# Substitutions in a minibinder against a DUF3179 domain-containing protein

A tryptophan set in a loop, with an aspartate beside it, marks this site on a bacterial DUF3179 domain-containing protein. More aromatic rings, prolines and charged side chains lie around it. The binder is a helical minibinder of 65 residues. Every structure and binding outcome here comes from computation, and none from experiment.

Target sequence: MTTKKRYEILTSLPTYGPMYVPVTDNGEPFYSEGFPVRFYKTDQTEWVVNFQPGWTELKQIIEFEKTQNLLIIACGTCYLMNPNETKPIEVFGVGYSDIFKASKDRLVFQDQTDLTIIEPDGTHWNTERISWDGLAEINVENNLVSGLAYNPMPDSDEWVEFKYDLDTKTLTGGSYYSFENKKPWWKIW

Starting binder: MSRYVLRRYRRLKRRSPEARELIEEAFEEEGFEYVSEDELASDPEAIRELADLLDEVERELRRRR

Each round makes substitutions in the parent, the best design so far. The first parent is the starting binder, which the model cannot place reliably on the target.

Round 1. Variant R48→Y + A51→Y gives a predicted loss of affinity. Both substitutions put aromatic rings on binder helix 4, and one removes a positive charge. Neither parent nor variant has a dependable pose, so contacts cannot explain the loss. The parent stays.

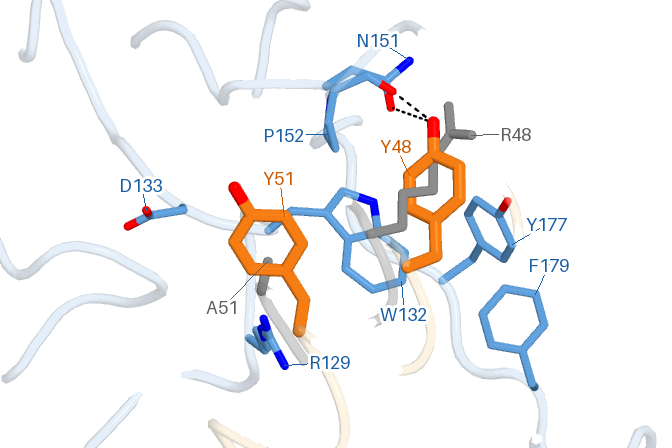
R48→Y + A51→Y near target W132, D133, P152 and F179, with old side chains gray, new ones orange and target residues blue. Throughout, dashed lines are the polar contacts of just the one model drawn; the text goes by what most predictions agree on, which may be fewer bonds.

Round 2. For M1→N + A51→W, the predicted outcome is a loss of affinity. The binder's first residue becomes polar and helix 4 acquires a bulky indole. The placement remains uncertain, as does the cause, and the pair is dropped.

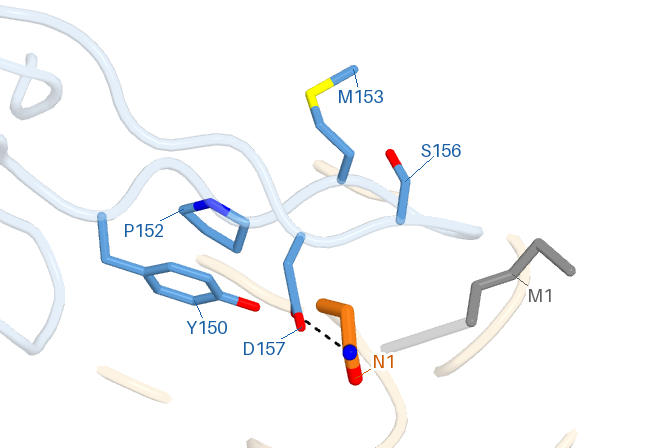
M1→N, with the old binder laid onto the new pose, near target Y150, M153 and D157.

Round 3. According to the structural model, V5→A + E49→R leaves binding about unchanged. A5 on helix 1 only grazes target D133, and R49 on helix 4 only grazes target F179. Such marginal contacts probably offer little, and neither substitution is kept.

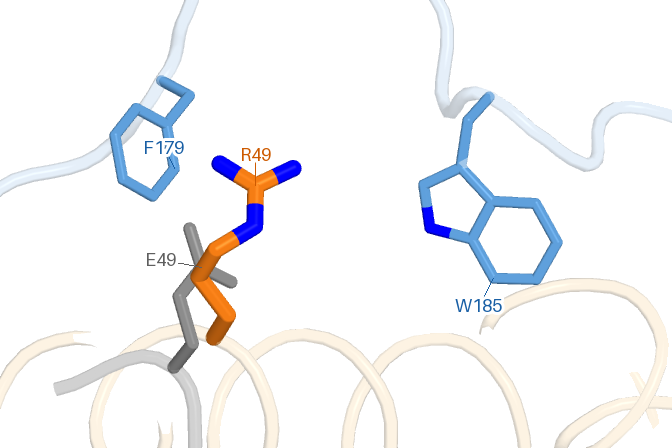
E49→R with target F179 and W185.

Round 4. The I47→N + E49→V variant is predicted to bind less avidly than the parent. Helix 4 trades a hydrophobic side chain for an amide, and an acid for a branched hydrophobe. Both newcomers tend to suit helices poorly, a possible cause, but there is no trustworthy pose to inspect. The parent stands.

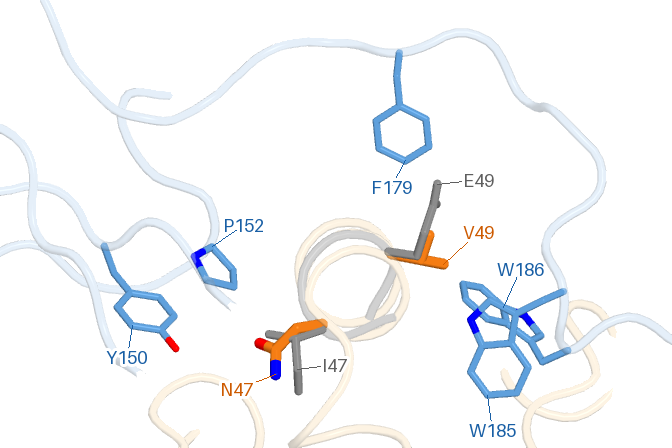
I47→N + E49→V with target Y150, P152, F179 and W185.

Round 5. Variant Y4→L + A46→F comes out about level in predicted affinity. Helix 1 loses an aromatic ring and helix 4 gains one. The binder still finds no settled position, and the starting sequence remains the parent.

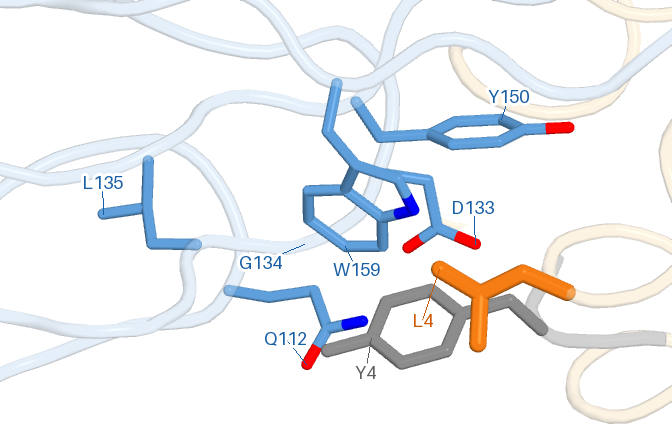
Y4→L with target D133, Y150 and W159.

Round 6. For V5→K + A46→E, the predicted outcome is a gain of affinity. The binder can now be placed, yet K5 on helix 1 holds no lasting contact and E46 on helix 4 merely brushes target W185. These contacts do not explain the gain. Both substitutions carry forward.

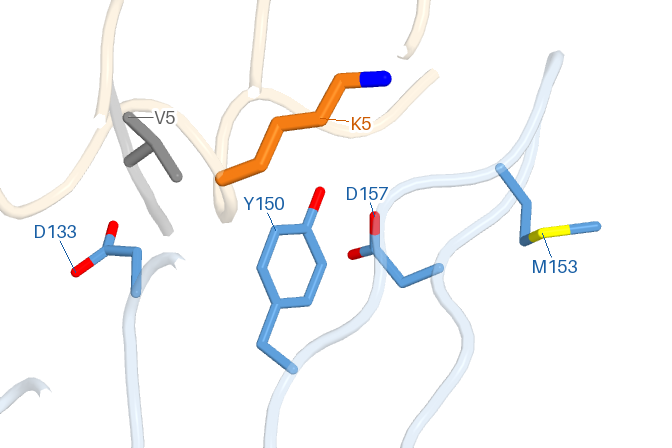
V5→K with target D133, Y150, M153 and D157.

Round 7. In the model, R15→K + E46→L + E49→M increases binding. On helix 1, K15 still rests against target W55 but lacks the arginine's salt bridge to target E57. On helix 4, L46 makes no regular contact, while M49 keeps target F179 and gives up the glutamate's contacts with target W185 and W186. The benefit may lie elsewhere: binder Y4 gains a hydrogen bond to the backbone of target D133, and binder K5 to the backbones of target M153 and S156. All three substitutions are kept.

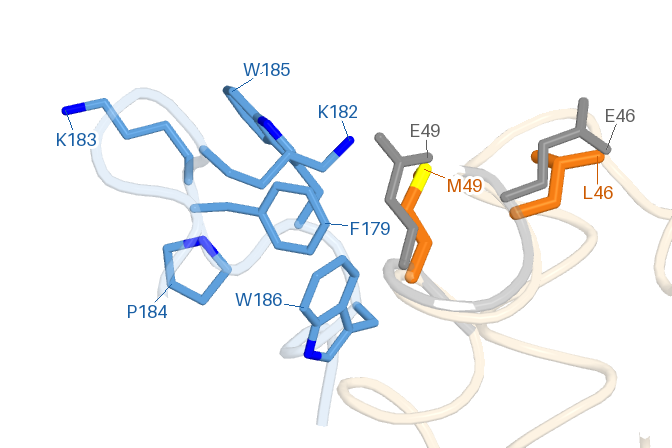
E46→L + E49→M with target F179, W185 and W186.

Round 8. The E45→H + R48→Q + R62→Y variant is expected to bind far less avidly than the parent. All three sit on helix 4. In the parent, E45 leans on target F179, and R62 pairs with target D25. R48 lies against target W132, P152, Y177 and F179, and hydrogen-bonds to target N151 and the P152 backbone. The variant has no reliable pose and is discarded. Losing the R48 network is a plausible cause, though it is not isolated.

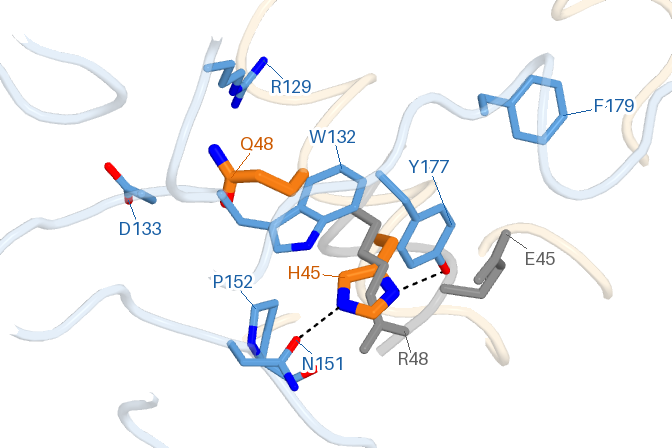
E45→H + R48→Q with target W132, N151, P152, Y177 and F179.

Round 9. Variant Y4→R + A51→Y brings a predicted gain in affinity. On helix 1, R4 retains the tyrosine's hydrogen bond to the target D133 backbone and its packing with target Y150 and W159, and adds a salt bridge to D133. On helix 4, A51 reaches only target W132, whereas Y51 also covers target D133, Y150 and P152. Charge pairing and fuller packing may both contribute, and both substitutions enter the parent. A51→Y is also part of the loss in round 1, with a different partner and parent.

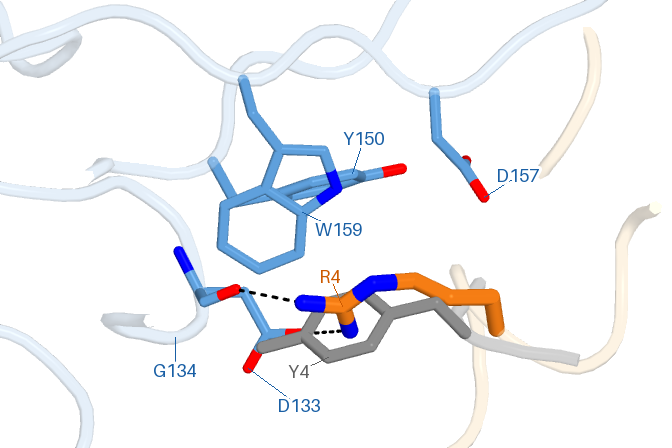
Y4→R with target D133, Y150, D157 and W159.

Round 10. For P44→F + L53→F, the prediction is essentially no change in affinity. On helix 4, F44 adds target M153 to the proline's contact with target P154, while F53 meets target W186 in place of W185 and W189. The larger rings seem to redistribute contacts without net benefit, and the parent is retained.

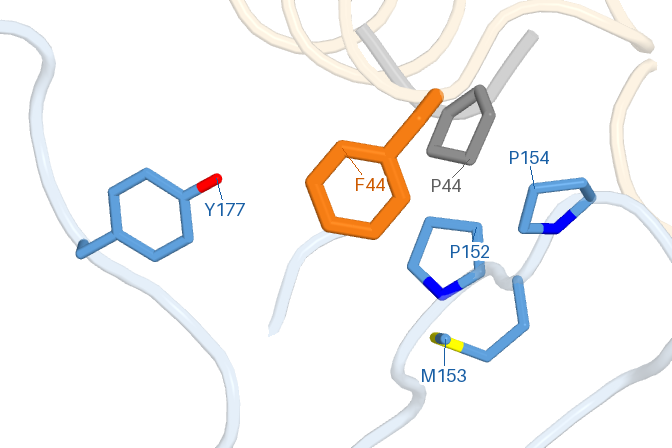
P44→F with target P152, M153 and P154.

Round 11. According to the model, F27→A + Y51→H sharply decreases binding. H51 keeps target W132 and D133 and adds a hydrogen bond to the W132 backbone, but no longer reaches target Y150 or P152. The pose shifts, and binder R4 loses its salt bridge. Position 27 on helix 2 has no persistent target contact either way, though removing its ring could loosen the binder's fold. Neither is kept.

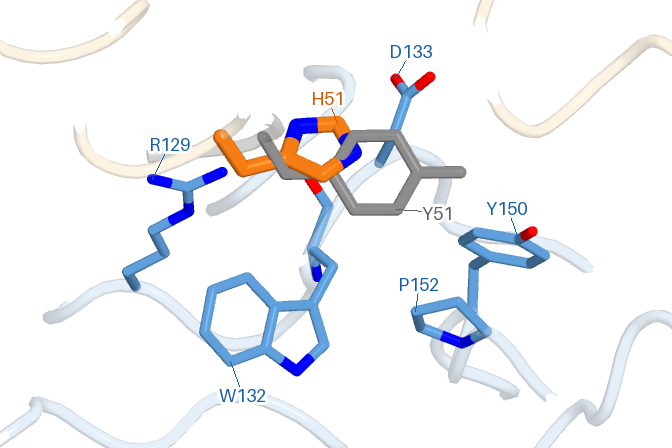
Y51→H with target W132, D133, Y150 and P152.

Round 12. The E25→N + R48→K variant is predicted to bind far less avidly than the parent. K48 touches target M153 and F179 but loses both of the arginine's hydrogen bonds and its packing with target W132, P152 and Y177. Charge alone apparently cannot replace the flat guanidinium group. Binder N25 on helix 2 also lets go of target W189, so the cost may be shared. The parent stays.

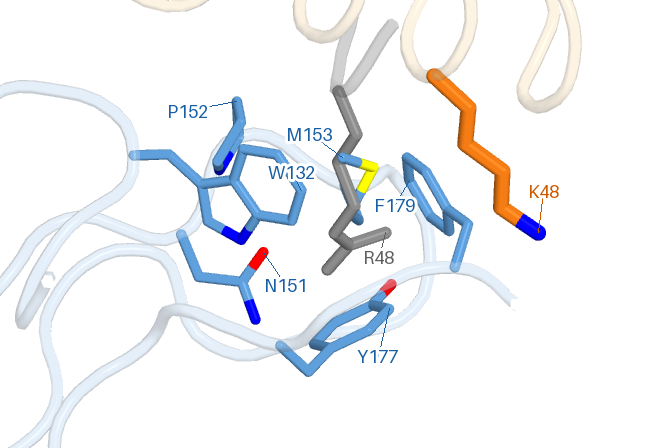
R48→K with target W132, N151, P152, M153 and F179.

Round 13. Variant K5→A + L53→M shows a predicted loss of affinity. In the parent, the K5 amine bonds to the backbones of target M153 and S156 and pairs with target D157, none of which alanine can do. M53 loses the leucine's hold on target W185 and W189. Either change could account for the result, and both are dropped.

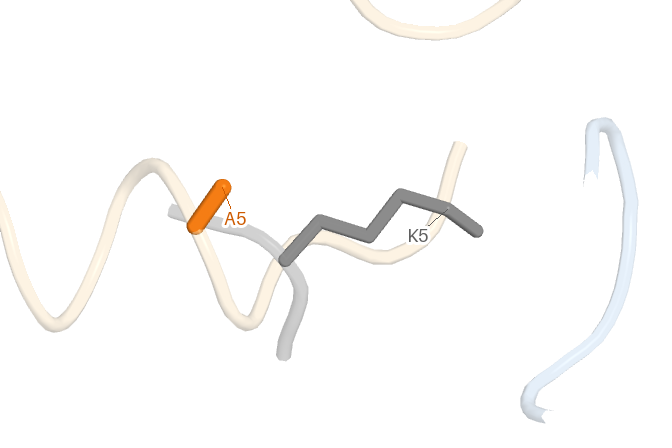
K5→A, with the old binder laid onto the new pose and no target residue close enough to draw.

Round 14. For R48→Y + D55→E, the computed outcome is lower affinity. On helix 4, binder E55 preserves the aspartate's salt bridge to target R129. Y48 keeps much of the arginine's packing and the bond to target N151, but loses target Y177 and the bond to the P152 backbone. This suggests that a ring is only a partial stand-in for arginine. The parent is unchanged.

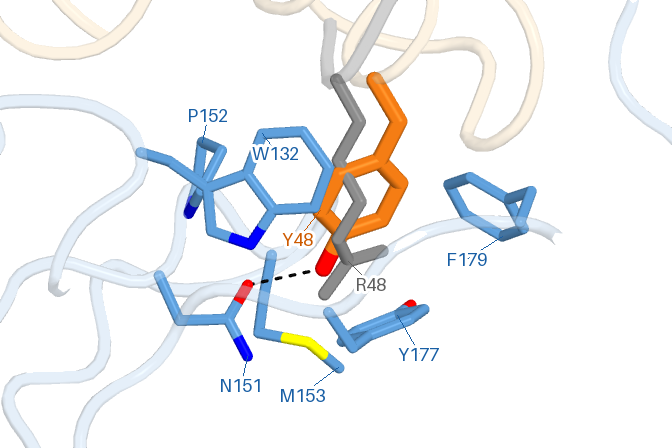
R48→Y with target W132, N151, P152, Y177 and F179.

Round 15. The model has A26→L + Y51→A greatly decreasing binding. A51 only skims target R129 and W132, giving up the tyrosine's broad packing. On helix 2, binder A26 sits against target W185, whereas L26 just grazes target W186. As in round 11, a smaller residue at 51 accompanies a large loss, though again not alone. Both are discarded.

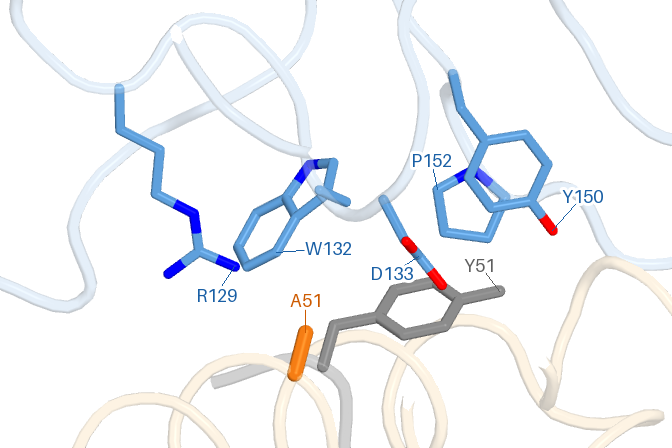
Y51→A with target R129, W132, Y150 and P152.

Round 16. The I47→L + E58→L variant is expected to bind more avidly than the parent. Both helix 4 positions keep their partners, target P152 for L47 and target W55 for L58. Leucine plausibly suits an indole face better than glutamate does. Elsewhere, binder K5 gains a hydrogen bond to target Y150, binder R8 a salt bridge to target D133, and binder P44 a contact with target P152. The substitutions share the credit and carry forward.

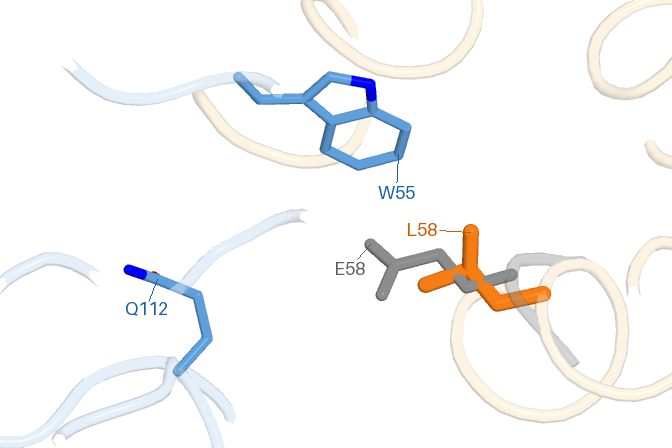
E58→L with target W55 and Q112.

Round 17. Variant D43→N + P44→K gives a large predicted loss of affinity. Binder position 43, in the loop before helix 4, holds no steady contact in either form. P44 lies along target P152, M153 and P154, but K44 retains only P154, and binder R48 loses its grip on target P152. Aspartate followed by proline often starts a helix, so the pair may help position helix 4. Round 10 suggests, however, that proline itself is replaceable. The parent stands.

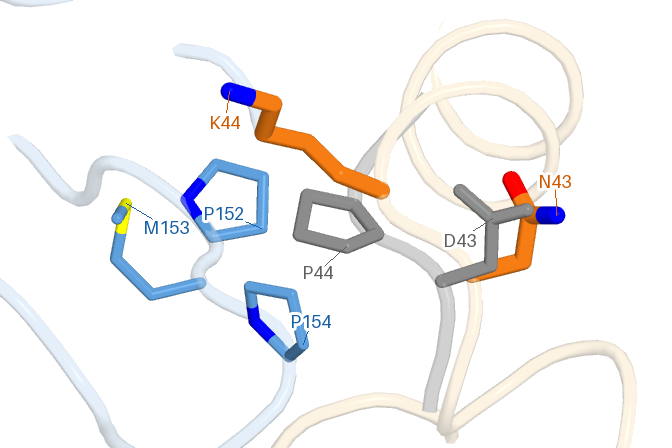
D43→N + P44→K with target P152, M153 and P154.

Round 18. For P44→K + R48→Y, the predicted outcome is a large loss of affinity. Two helix 4 residues that contact target P152 in the parent change at once, and the binder can no longer be placed with confidence. Each substitution appears in an earlier loss, but their shares here cannot be separated. Neither is kept.

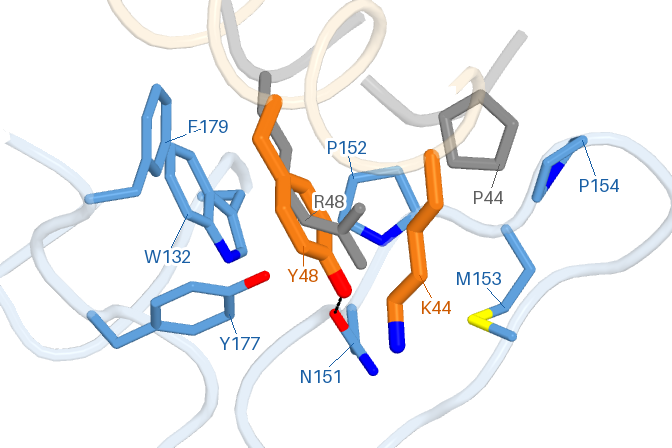
P44→K + R48→Y with target W132, P152, P154, Y177 and F179.

The best design overall comes from round 16. Relative to the start it carries Y4→R + V5→K + R15→K + A46→L + I47→L + E49→M + A51→Y + E58→L. Its predicted binding is far better, and its interface is modelled with confidence.

Final binder: MSRRKLRRYRRLKRKSPEARELIEEAFEEEGFEYVSEDELASDPELLRMLYDLLDEVLRELRRRR

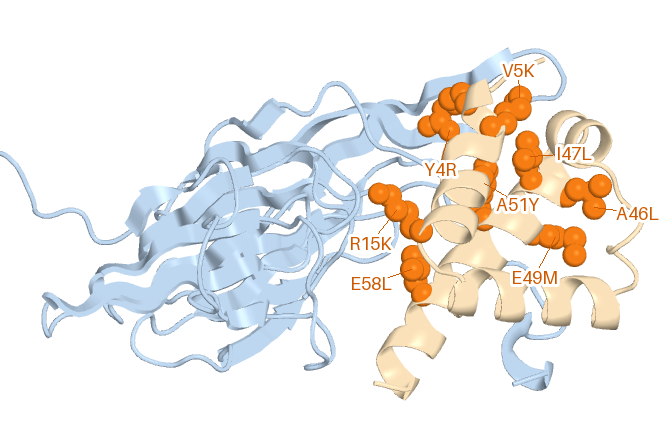
The whole final complex, with the target pale blue, the binder pale orange and side chains that differ from the start as orange spheres.

The predictions favor a binder that covers target W132, D133, Y150 and P152 from helices 4 and 1. At binder position 48 they favor arginine, which combines packing against aromatic rings with hydrogen bonds to target N151 and the P152 backbone. At 51 they favor tyrosine, broad enough to span the patch, and at 44 and 47, nonpolar side chains against the target's P152 to P154 stretch. Helix 1 does best with long, positive side chains: R4 and R8 for target D133, and K5 for target D157 and the nearby backbone.

Around this center, the final model sets nonpolar side chains against the target's other tryptophans, with binder L12 and L58 on W55, and binder A26, M49 and L53 on W185. Binder acids meet the target's bases, D52 and D55 at target R129, and E29 and E30 at target K183.

The predictions argue against replacing binder R48, even with lysine, shrinking Y51, cutting K5 back to alanine, or putting lysine at 44. Every round changes at least two residues, so these preferences are inferences from modelled contacts and recurring outcomes.